# Designing a minibinder for head decoration protein

Target, head decoration protein: MSFIKAENGAVYAPGYFLVHPEDVTRETCTVKADHENVKTATNGGKYVPAGSVIPANDTTAVGILYEDVDVSSGDMPGSVVTRGAVYEDKISPAVDTAAKTALKGITFVATTPAITRPY

Starting binder: SEEAVFEAFARLAGSRRGQRRLLRALVRRARREGVSLRRVRRAFRAFVRFLRRVRRMGIEQSPEQQFEDFMVYLARRRARRAAYNAVRDLARQ

The predicted pose of the binder on its target:
Amino acid sequence: MSFIKAENGAVYAPGYFLVHPEDVTRETCTVKADHENVKTATNGGKYVPAGSVIPANDTTAVGILYEDVDVSSGDMPGSVVTRGAVYEDKISPAVDTAAKTALKGITFVATTPAITRPY
Amino acid sequence: SEEAVFEAFARLAGSRRGQRRLLRALVRRARREGVSLRRVRRAFRAFVRFLRRVRRMGIEQSPEQQFEDFMVYLARRRARRAAYNAVRDLARQ
């Protein structure tokens, strides 16, 4: 293999899925070490990736995780976006319809522009 | 072209000297545009720390992905325009 790439997922900047990262509301949350989207990093640590629906991708959803949270030592505090516009196609796993209904402060934008330009 | 901007950014971000050049250009643009220099420097340092974390994980990113990550970090500090223009300035040299 000529690449060195994480086989279990990509790593992105905090808030990578936000249309306007400067203009959102975030709240504190608890990120469970047994979250359904937990991943293992190449160094063996466990984390819940940014973009995960918190606490779960269902009617209980309260926000979208702003940045990766290391849960190797158990449940940890994190930050969720509760109001703002997000690029739906940048979030994986896809946000379930039930979760979207619960996330009343989030506007889901279906199309990601090819590149972010300020003008 | 956009590809030229991405490639220039990747070259600059890939070395300590390039990072220093990028920061200087960013500060120059931030000063011109009235953006907080303290916040811009802090955001840039956070980006460099993120880039090192990604590399420690053994992950390689395309020039475009690196540039998008940089833009996200600076956009949080209302410095998106300054960030983009700083990279364009250096790409033209």

All structures and binding outcomes here are computed predictions, untested by experiment.

## Mutant 1: M57W and V72Y

Together, M57W and V72Y are predicted to make the binder bind much better. In helix 3, Met57 touches only target Val11. The larger Trp57 also reaches target Ala41, Tyr47, Asp68 and Asp70, and hydrogen-bonds to Asp70 and, backbone to backbone, to Thr42. In helix 4, Tyr72 keeps valine's contact with target Ala13 and adds hydrogen bonds to Lys90 and the Tyr16 backbone.

The binder shifts, and its Arg53 gains a salt bridge to target Glu67. Both rings plausibly help by covering more surface, but their contributions cannot be separated. This mutant becomes the parent sequence, the best so far, on which the next is built.

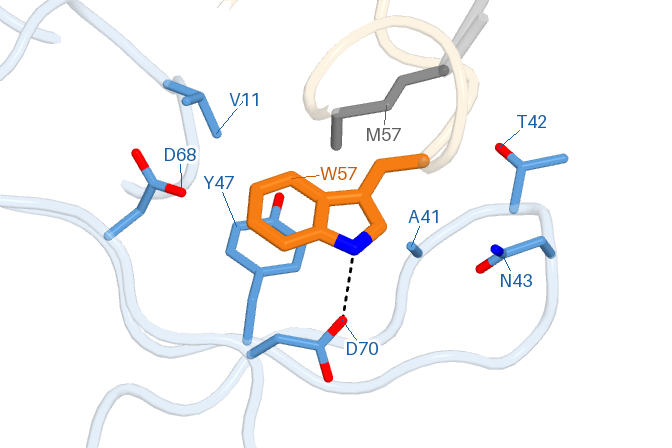
M57W near target Val11, Ala41, Thr42, Tyr47 and Asp70, with the old side chain gray, the new one orange and target residues blue. Throughout, dashed lines are the polar contacts of just the one model drawn; the text counts only contacts that most of the models share.

## Mutant 2: F50M

Carrying F50M, the binder forms a weaker predicted interaction than the parent sequence. Phe50, in helix 3, lies across target Val11, Tyr12 and Ala13, whereas methionine retains only Tyr12. The binder moves, drawing its Val54, Trp57 and Ile59 away from target Val11. A broad, rigid ring probably seats this loop better than a flexible chain. Phe50 stays.

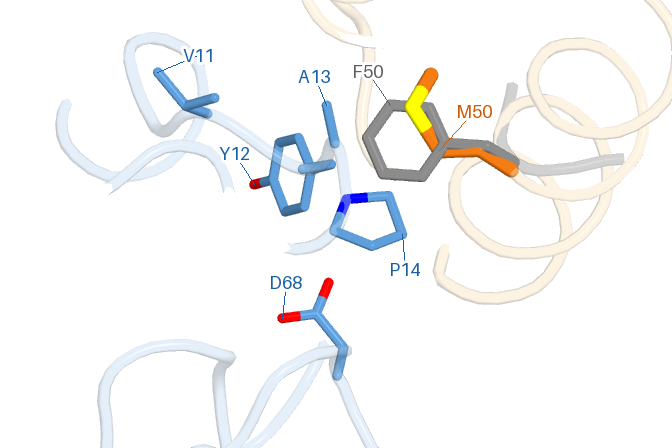
F50M beside target Val11, Tyr12 and Ala13.

## Mutant 3: E64D

E64D counts as a loss for predicted binding. Glu64, in helix 4, only grazes target Arg117, and the shorter aspartate grazes Met1 instead. Reach may matter, but such faint contacts do not explain the decline. Glu64 is retained.

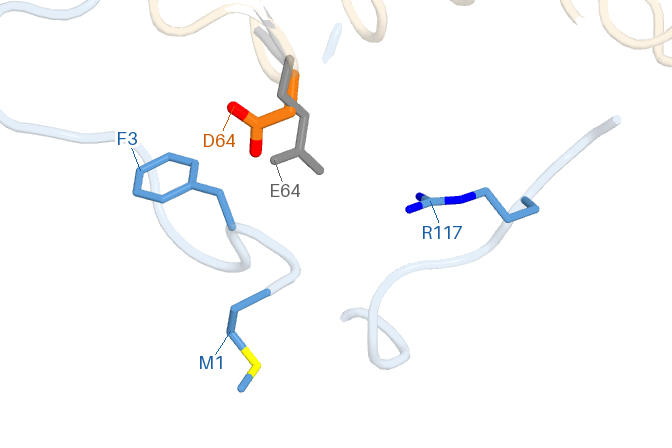
E64D with target Met1, Phe3 and Arg117.

## Mutant 4: D69N

D69N probably gives a better binder, according to the prediction. Asp69, in helix 4, rests against target Tyr12 and Ala13 and hydrogen-bonds to the Ala13 backbone. Asparagine keeps these contacts and also bonds to the Val11 backbone. Its amide can both donate and accept hydrogen bonds, which likely suits an exposed main chain.

Binder Trp57 and Gly58 gain backbone bonds to target Asn43 and Thr42, respectively, although Tyr72 loses its bond to target Tyr16. D69N joins the parent sequence.

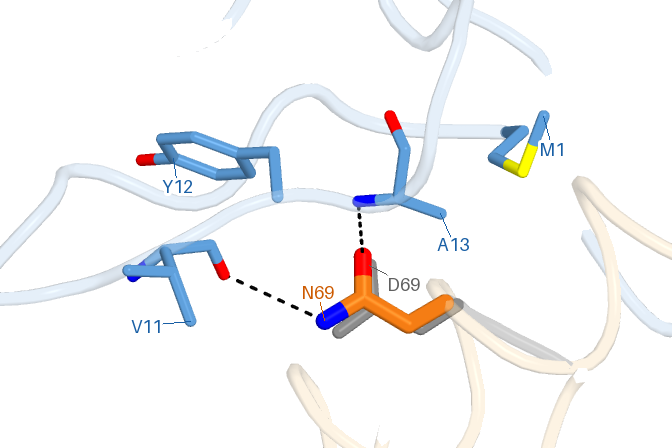
D69N beside target Val11, Tyr12 and Ala13.

## Mutant 5: R80K

R80K is expected to make the binder bind better. Both side chains at this helix 5 position are positive and lie against target Tyr119, so the local contact explains little. The gain may arise elsewhere: binder Glu68 now meets target Ile115 and forms a salt bridge with Arg117, which binder Glu2 also contacts. Lys80 is carried forward.

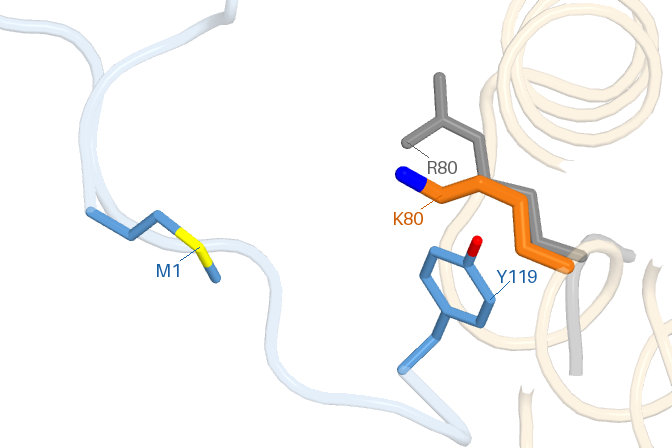
R80K with target Met1 and Tyr119.

## Mutant 6: Q61L

With Q61L, the modelled interaction is far weaker than that of the parent sequence. Either side chain, in the loop between helices 3 and 4, merely brushes target Val11. However, binder Trp57 loses its hydrogen bonds to target Asn43 and Asp70, and binder Gln65 leaves target Tyr12. The harm seems indirect, perhaps through altered loop shape. Gln61 stays.

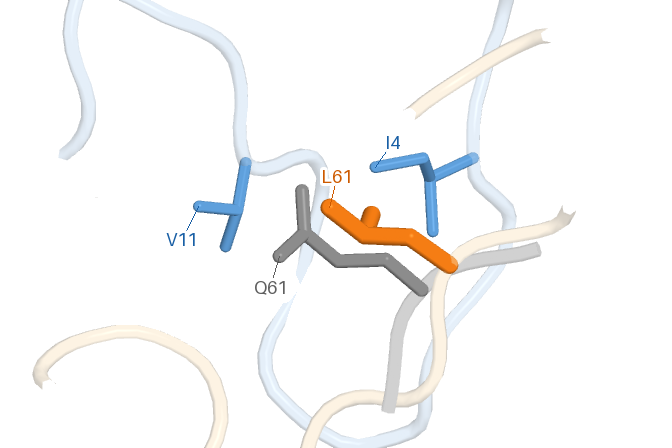
Q61L near target Ile4 and Val11.

## Mutant 7: F50N and W57F

The pair F50N and W57F is a heavy loss for predicted binding. Small, polar Asn50 keeps only target Ala13, giving up Val11 and Tyr12. Phe57 still meets target Ala41 and Tyr47 but loses Asp68 and the backbone bond to Asn43. Lacking the indole NH, it also forms no hydrogen bond to Asp70. Either mutation could be responsible, and neither is kept.

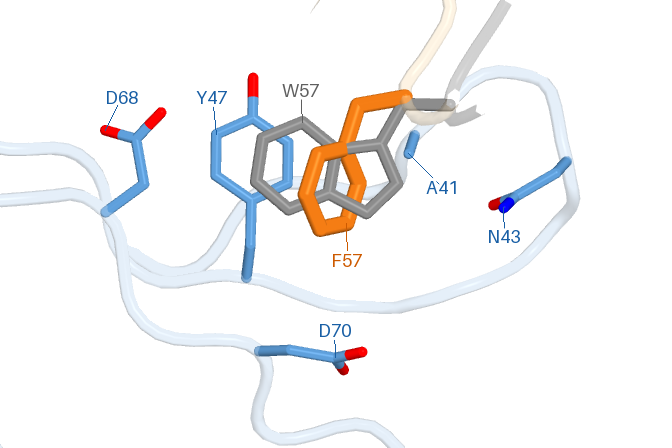
W57F among target Ala41, Asn43, Tyr47, Asp68 and Asp70.

## Mutant 8: E2I and R81K

E2I with R81K is predicted to give a much poorer binder. Glu2, in helix 1, forms a salt bridge with target Arg117 that isoleucine cannot make. Arg81, in helix 5, lies along target Pro118 and Tyr119 and hydrogen-bonds to the Tyr119 backbone, while lysine makes no lasting contact. Binder Glu64 also loses its bridge to target Arg117. Both mutations plausibly loosen the hold on the target's C-terminal tail, and both are discarded.

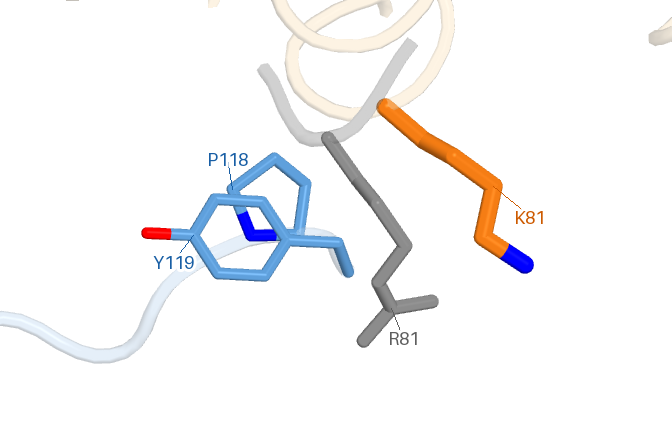
R81K beside target Pro118 and Tyr119.

## Mutant 9: F6Y and F67I

F6Y and F67I together make the binder bind much worse in the model. Phe6, in helix 1, rests against target Arg117, and Phe67, in helix 4, against target Tyr119. Neither replacement holds its contact, and binder Glu68 loses target Ile115 and Tyr119. The added hydroxyl, the missing ring or both may unsettle the tail's binding surface. The parent sequence is unchanged.

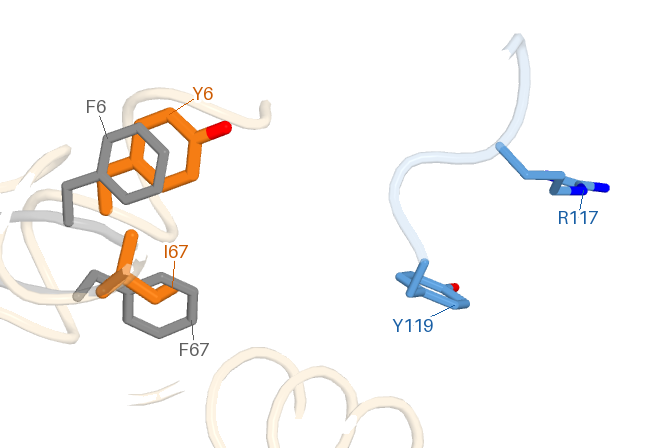
F6Y and F67I with target Arg117 and Tyr119.

## Mutant 10: R77I and R81E

Carrying R77I and R81E, the binder has a far weaker predicted interaction with the target. Both helix 5 arginines contact target Tyr119. Ile77 no longer does, and Glu81 retains only Pro118. A carboxylate cannot donate arginine's hydrogen bond and may be repelled by the target's C-terminus, though its effect is not isolated here. Both arginines stay.

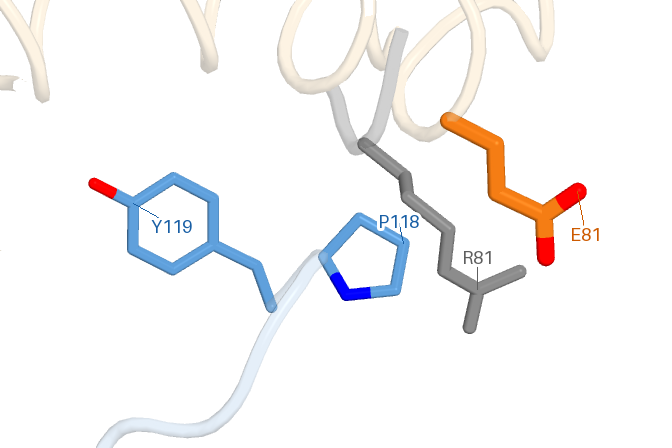
R81E beside target Pro118 and Tyr119.

## Mutant 11: Q61R

Q61R is a large setback for expected binding. Where glutamine only skims target Val11, arginine hydrogen-bonds to its backbone, but binder Asn69 loses its own bond there. As with leucine, the Trp57 bond to target Asp70 and the Gln65 contact with target Tyr12 disappear. Glutamine apparently accommodates its neighbours better than either substitute, and it remains.

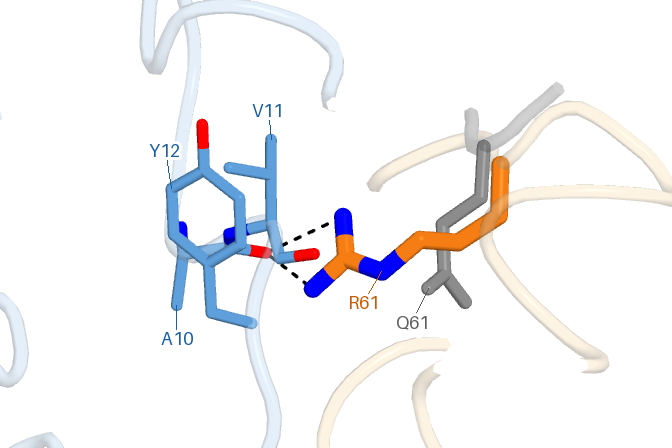
Q61R near target Ala10, Val11 and Tyr12.

## Mutant 12: F50Y and G58T

F50Y with G58T is computed to give a much worse binder. In the parent sequence, Phe50 covers target Val11 through Ala13, and the backbone of loop residue Gly58 bonds to target Thr42. The mutant cannot be placed reliably on the target, so its contacts offer no explanation. The hydroxyl might crowd the interface, or threonine might strain the loop. Neither is adopted.

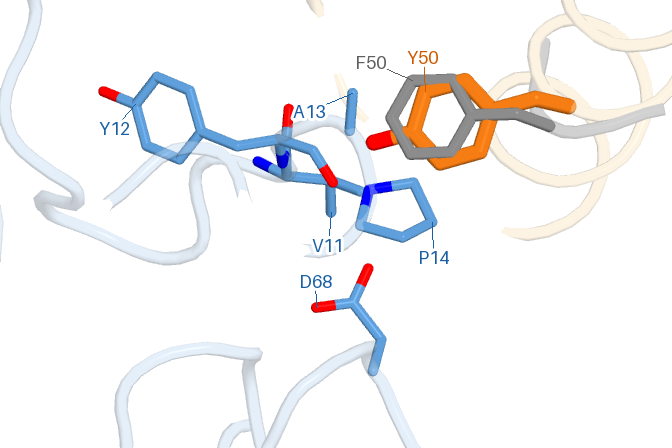
F50Y with target Val11, Tyr12, Ala13 and Pro14.

## Mutant 13: R53W

R53W is predicted to make the binder bind far worse. Arg53, in helix 3, forms salt bridges with target Glu67 and Asp68, whereas tryptophan finds no stable partner. Nearby, binder Trp57 loses its backbone bonds to target Thr42 and Asn43. This acidic patch appears to favor positive charge over aromatic bulk, and Arg53 stays.

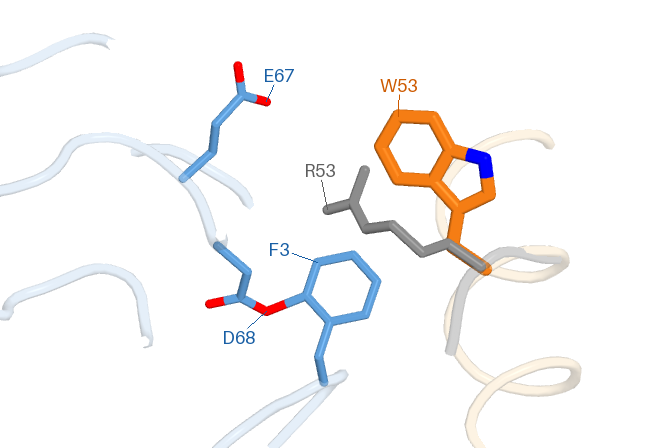
R53W facing target Glu67 and Asp68.

## Mutant 14: Y73L

With Y73L, the modelled interaction is stronger than that of the parent sequence. Tyrosine and leucine at this helix 4 position both touch target Ala13 and Pro14. Binder Gln61 settles against target Val11, while binder Tyr72 loses its bond to target Lys90. Compact leucine may fit these small nonpolar residues better, although the contacts do not establish why. Y73L enters the parent sequence.

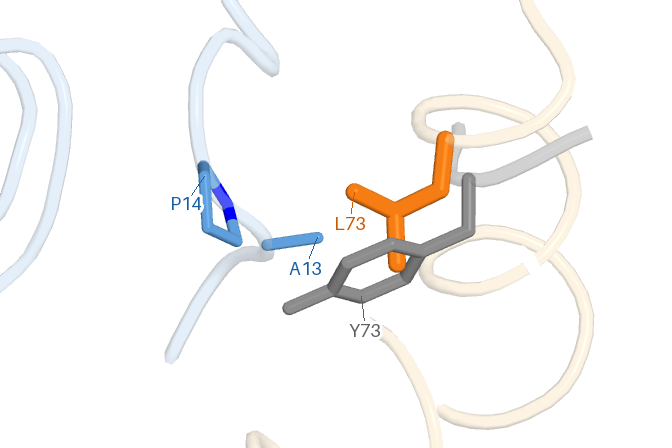
Y73L against target Ala13 and Pro14.

## Mutant 15: A75G and R81K

A75G with R81K counts as a loss for predicted binding. Removing the methyl of Ala75, in the loop after helix 4, removes its contact with target Pro21. Lys81 only grazes target Pro118 and Tyr119, without arginine's hydrogen bond. This echoes mutant 8, but R81K again has a companion that may share the cost. Neither is kept.

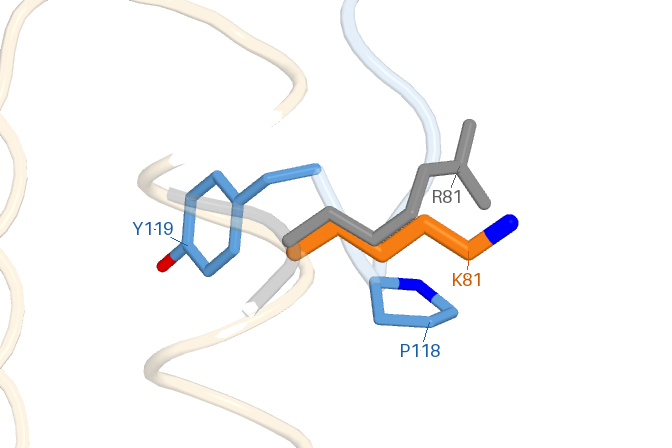
R81K with target Pro118 and Tyr119.

## Mutant 16: N85Q

N85Q likely gives a poorer binder, as computed. Asn85, in helix 5, lightly touches target Pro118, and glutamine makes no persistent contact. Binder Arg81 loses Pro118 and its bond to target Tyr119, and binder Tyr84 leaves target Arg117. The longer side chain may displace the tail. Asn85 remains.

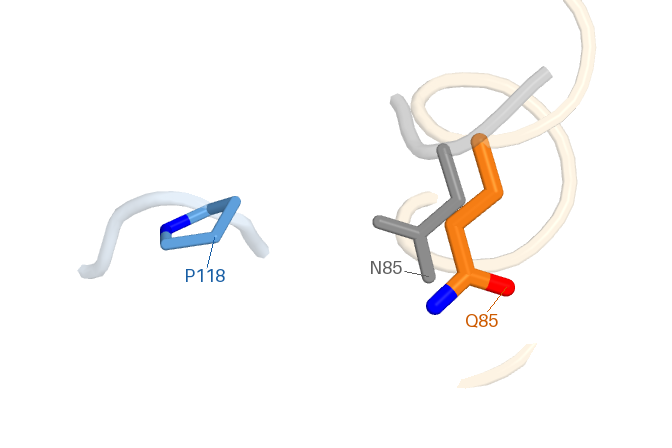
N85Q near target Pro118.

## Mutant 17: F50W

F50W makes the binder bind worse in the prediction. Tryptophan preserves phenylalanine's contacts with target Val11 through Ala13 and adds a hydrogen bond to the Tyr12 backbone. Yet binder Gln61 and Asn69 lose their hold on target Val11, and binder Tyr72 leaves target Ala13. Since methionine also falls short, the site seems to favor phenylalanine's particular size and shape. Phe50 stays.

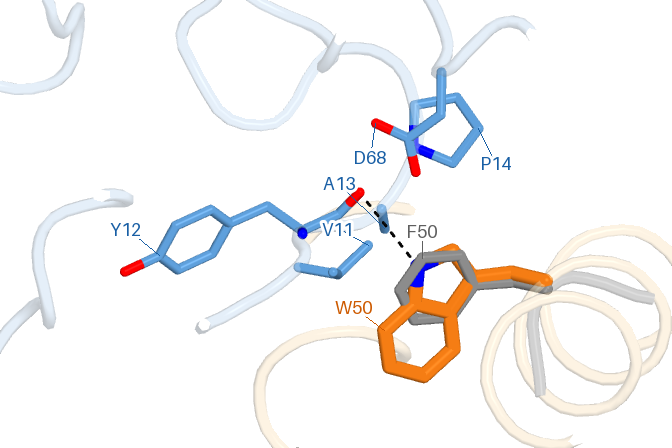
F50W against target Val11, Tyr12 and Ala13.

## Mutant 18: L73M

Carrying L73M, the binder forms a weaker predicted interaction than the parent sequence. Both residues meet target Ala13 and Pro14, so the contacts leave the difference unexplained. Branched leucine may fit more snugly than either flexible methionine or bulky tyrosine. Leu73 is retained.

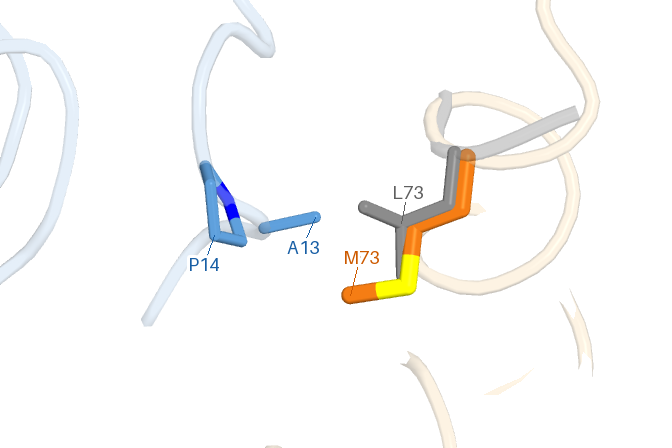
L73M against target Ala13 and Pro14.

## What the predictions favor

The best design is mutant 14, which combines M57W, D69N, V72Y, Y73L and R80K and is predicted to bind far better than the starting binder.

Final binder: SEEAVFEAFARLAGSRRGQRRLLRALVRRARREGVSLRRVRRAFRAFVRFLRRVRRWGIEQSPEQQFENFMYLLARRRAKRAAYNAVRDLARQ

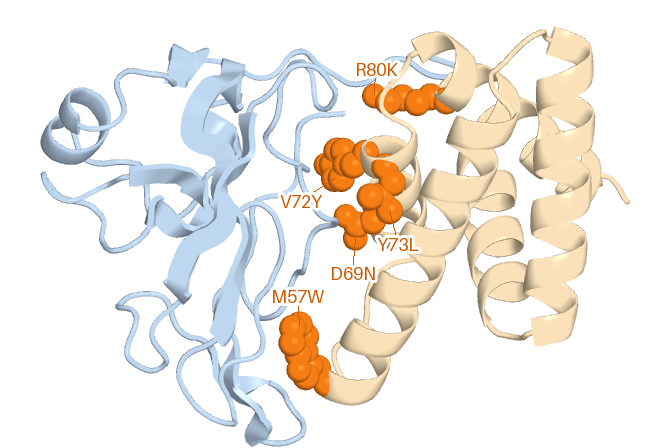
The final complex, with the target pale blue, the binder pale orange and side chains that differ from the start as orange spheres.

Along the target loop from Val11 to Pro14, the predictions favor closely fitted nonpolar side chains, phenylalanine at binder position 50 and leucine at 73, with asparagine at 69 to bond to the backbone. Binder Trp57, against target Ala41, Tyr47 and Asp70, and binder Tyr72, against target Tyr16, are favored as a pair. Target Glu67 and Asp68 call for a positive partner such as binder Arg53.

At the target's tail, the favored design sets acidic residues at binder positions 2, 64 and 68 around Arg117. Binder Phe6, Phe67, Arg77, Lys80 and Arg81 line Arg117 through Tyr119, though of these five only Lys80 is tested alone.

The predictions argue against resizing Phe50, removing the charge at 53, or casually replacing lightly contacting residues such as binder Gln61, Glu64 and Asn85. Even a new hydrogen bond can accompany weaker predicted binding when neighbouring contacts are lost.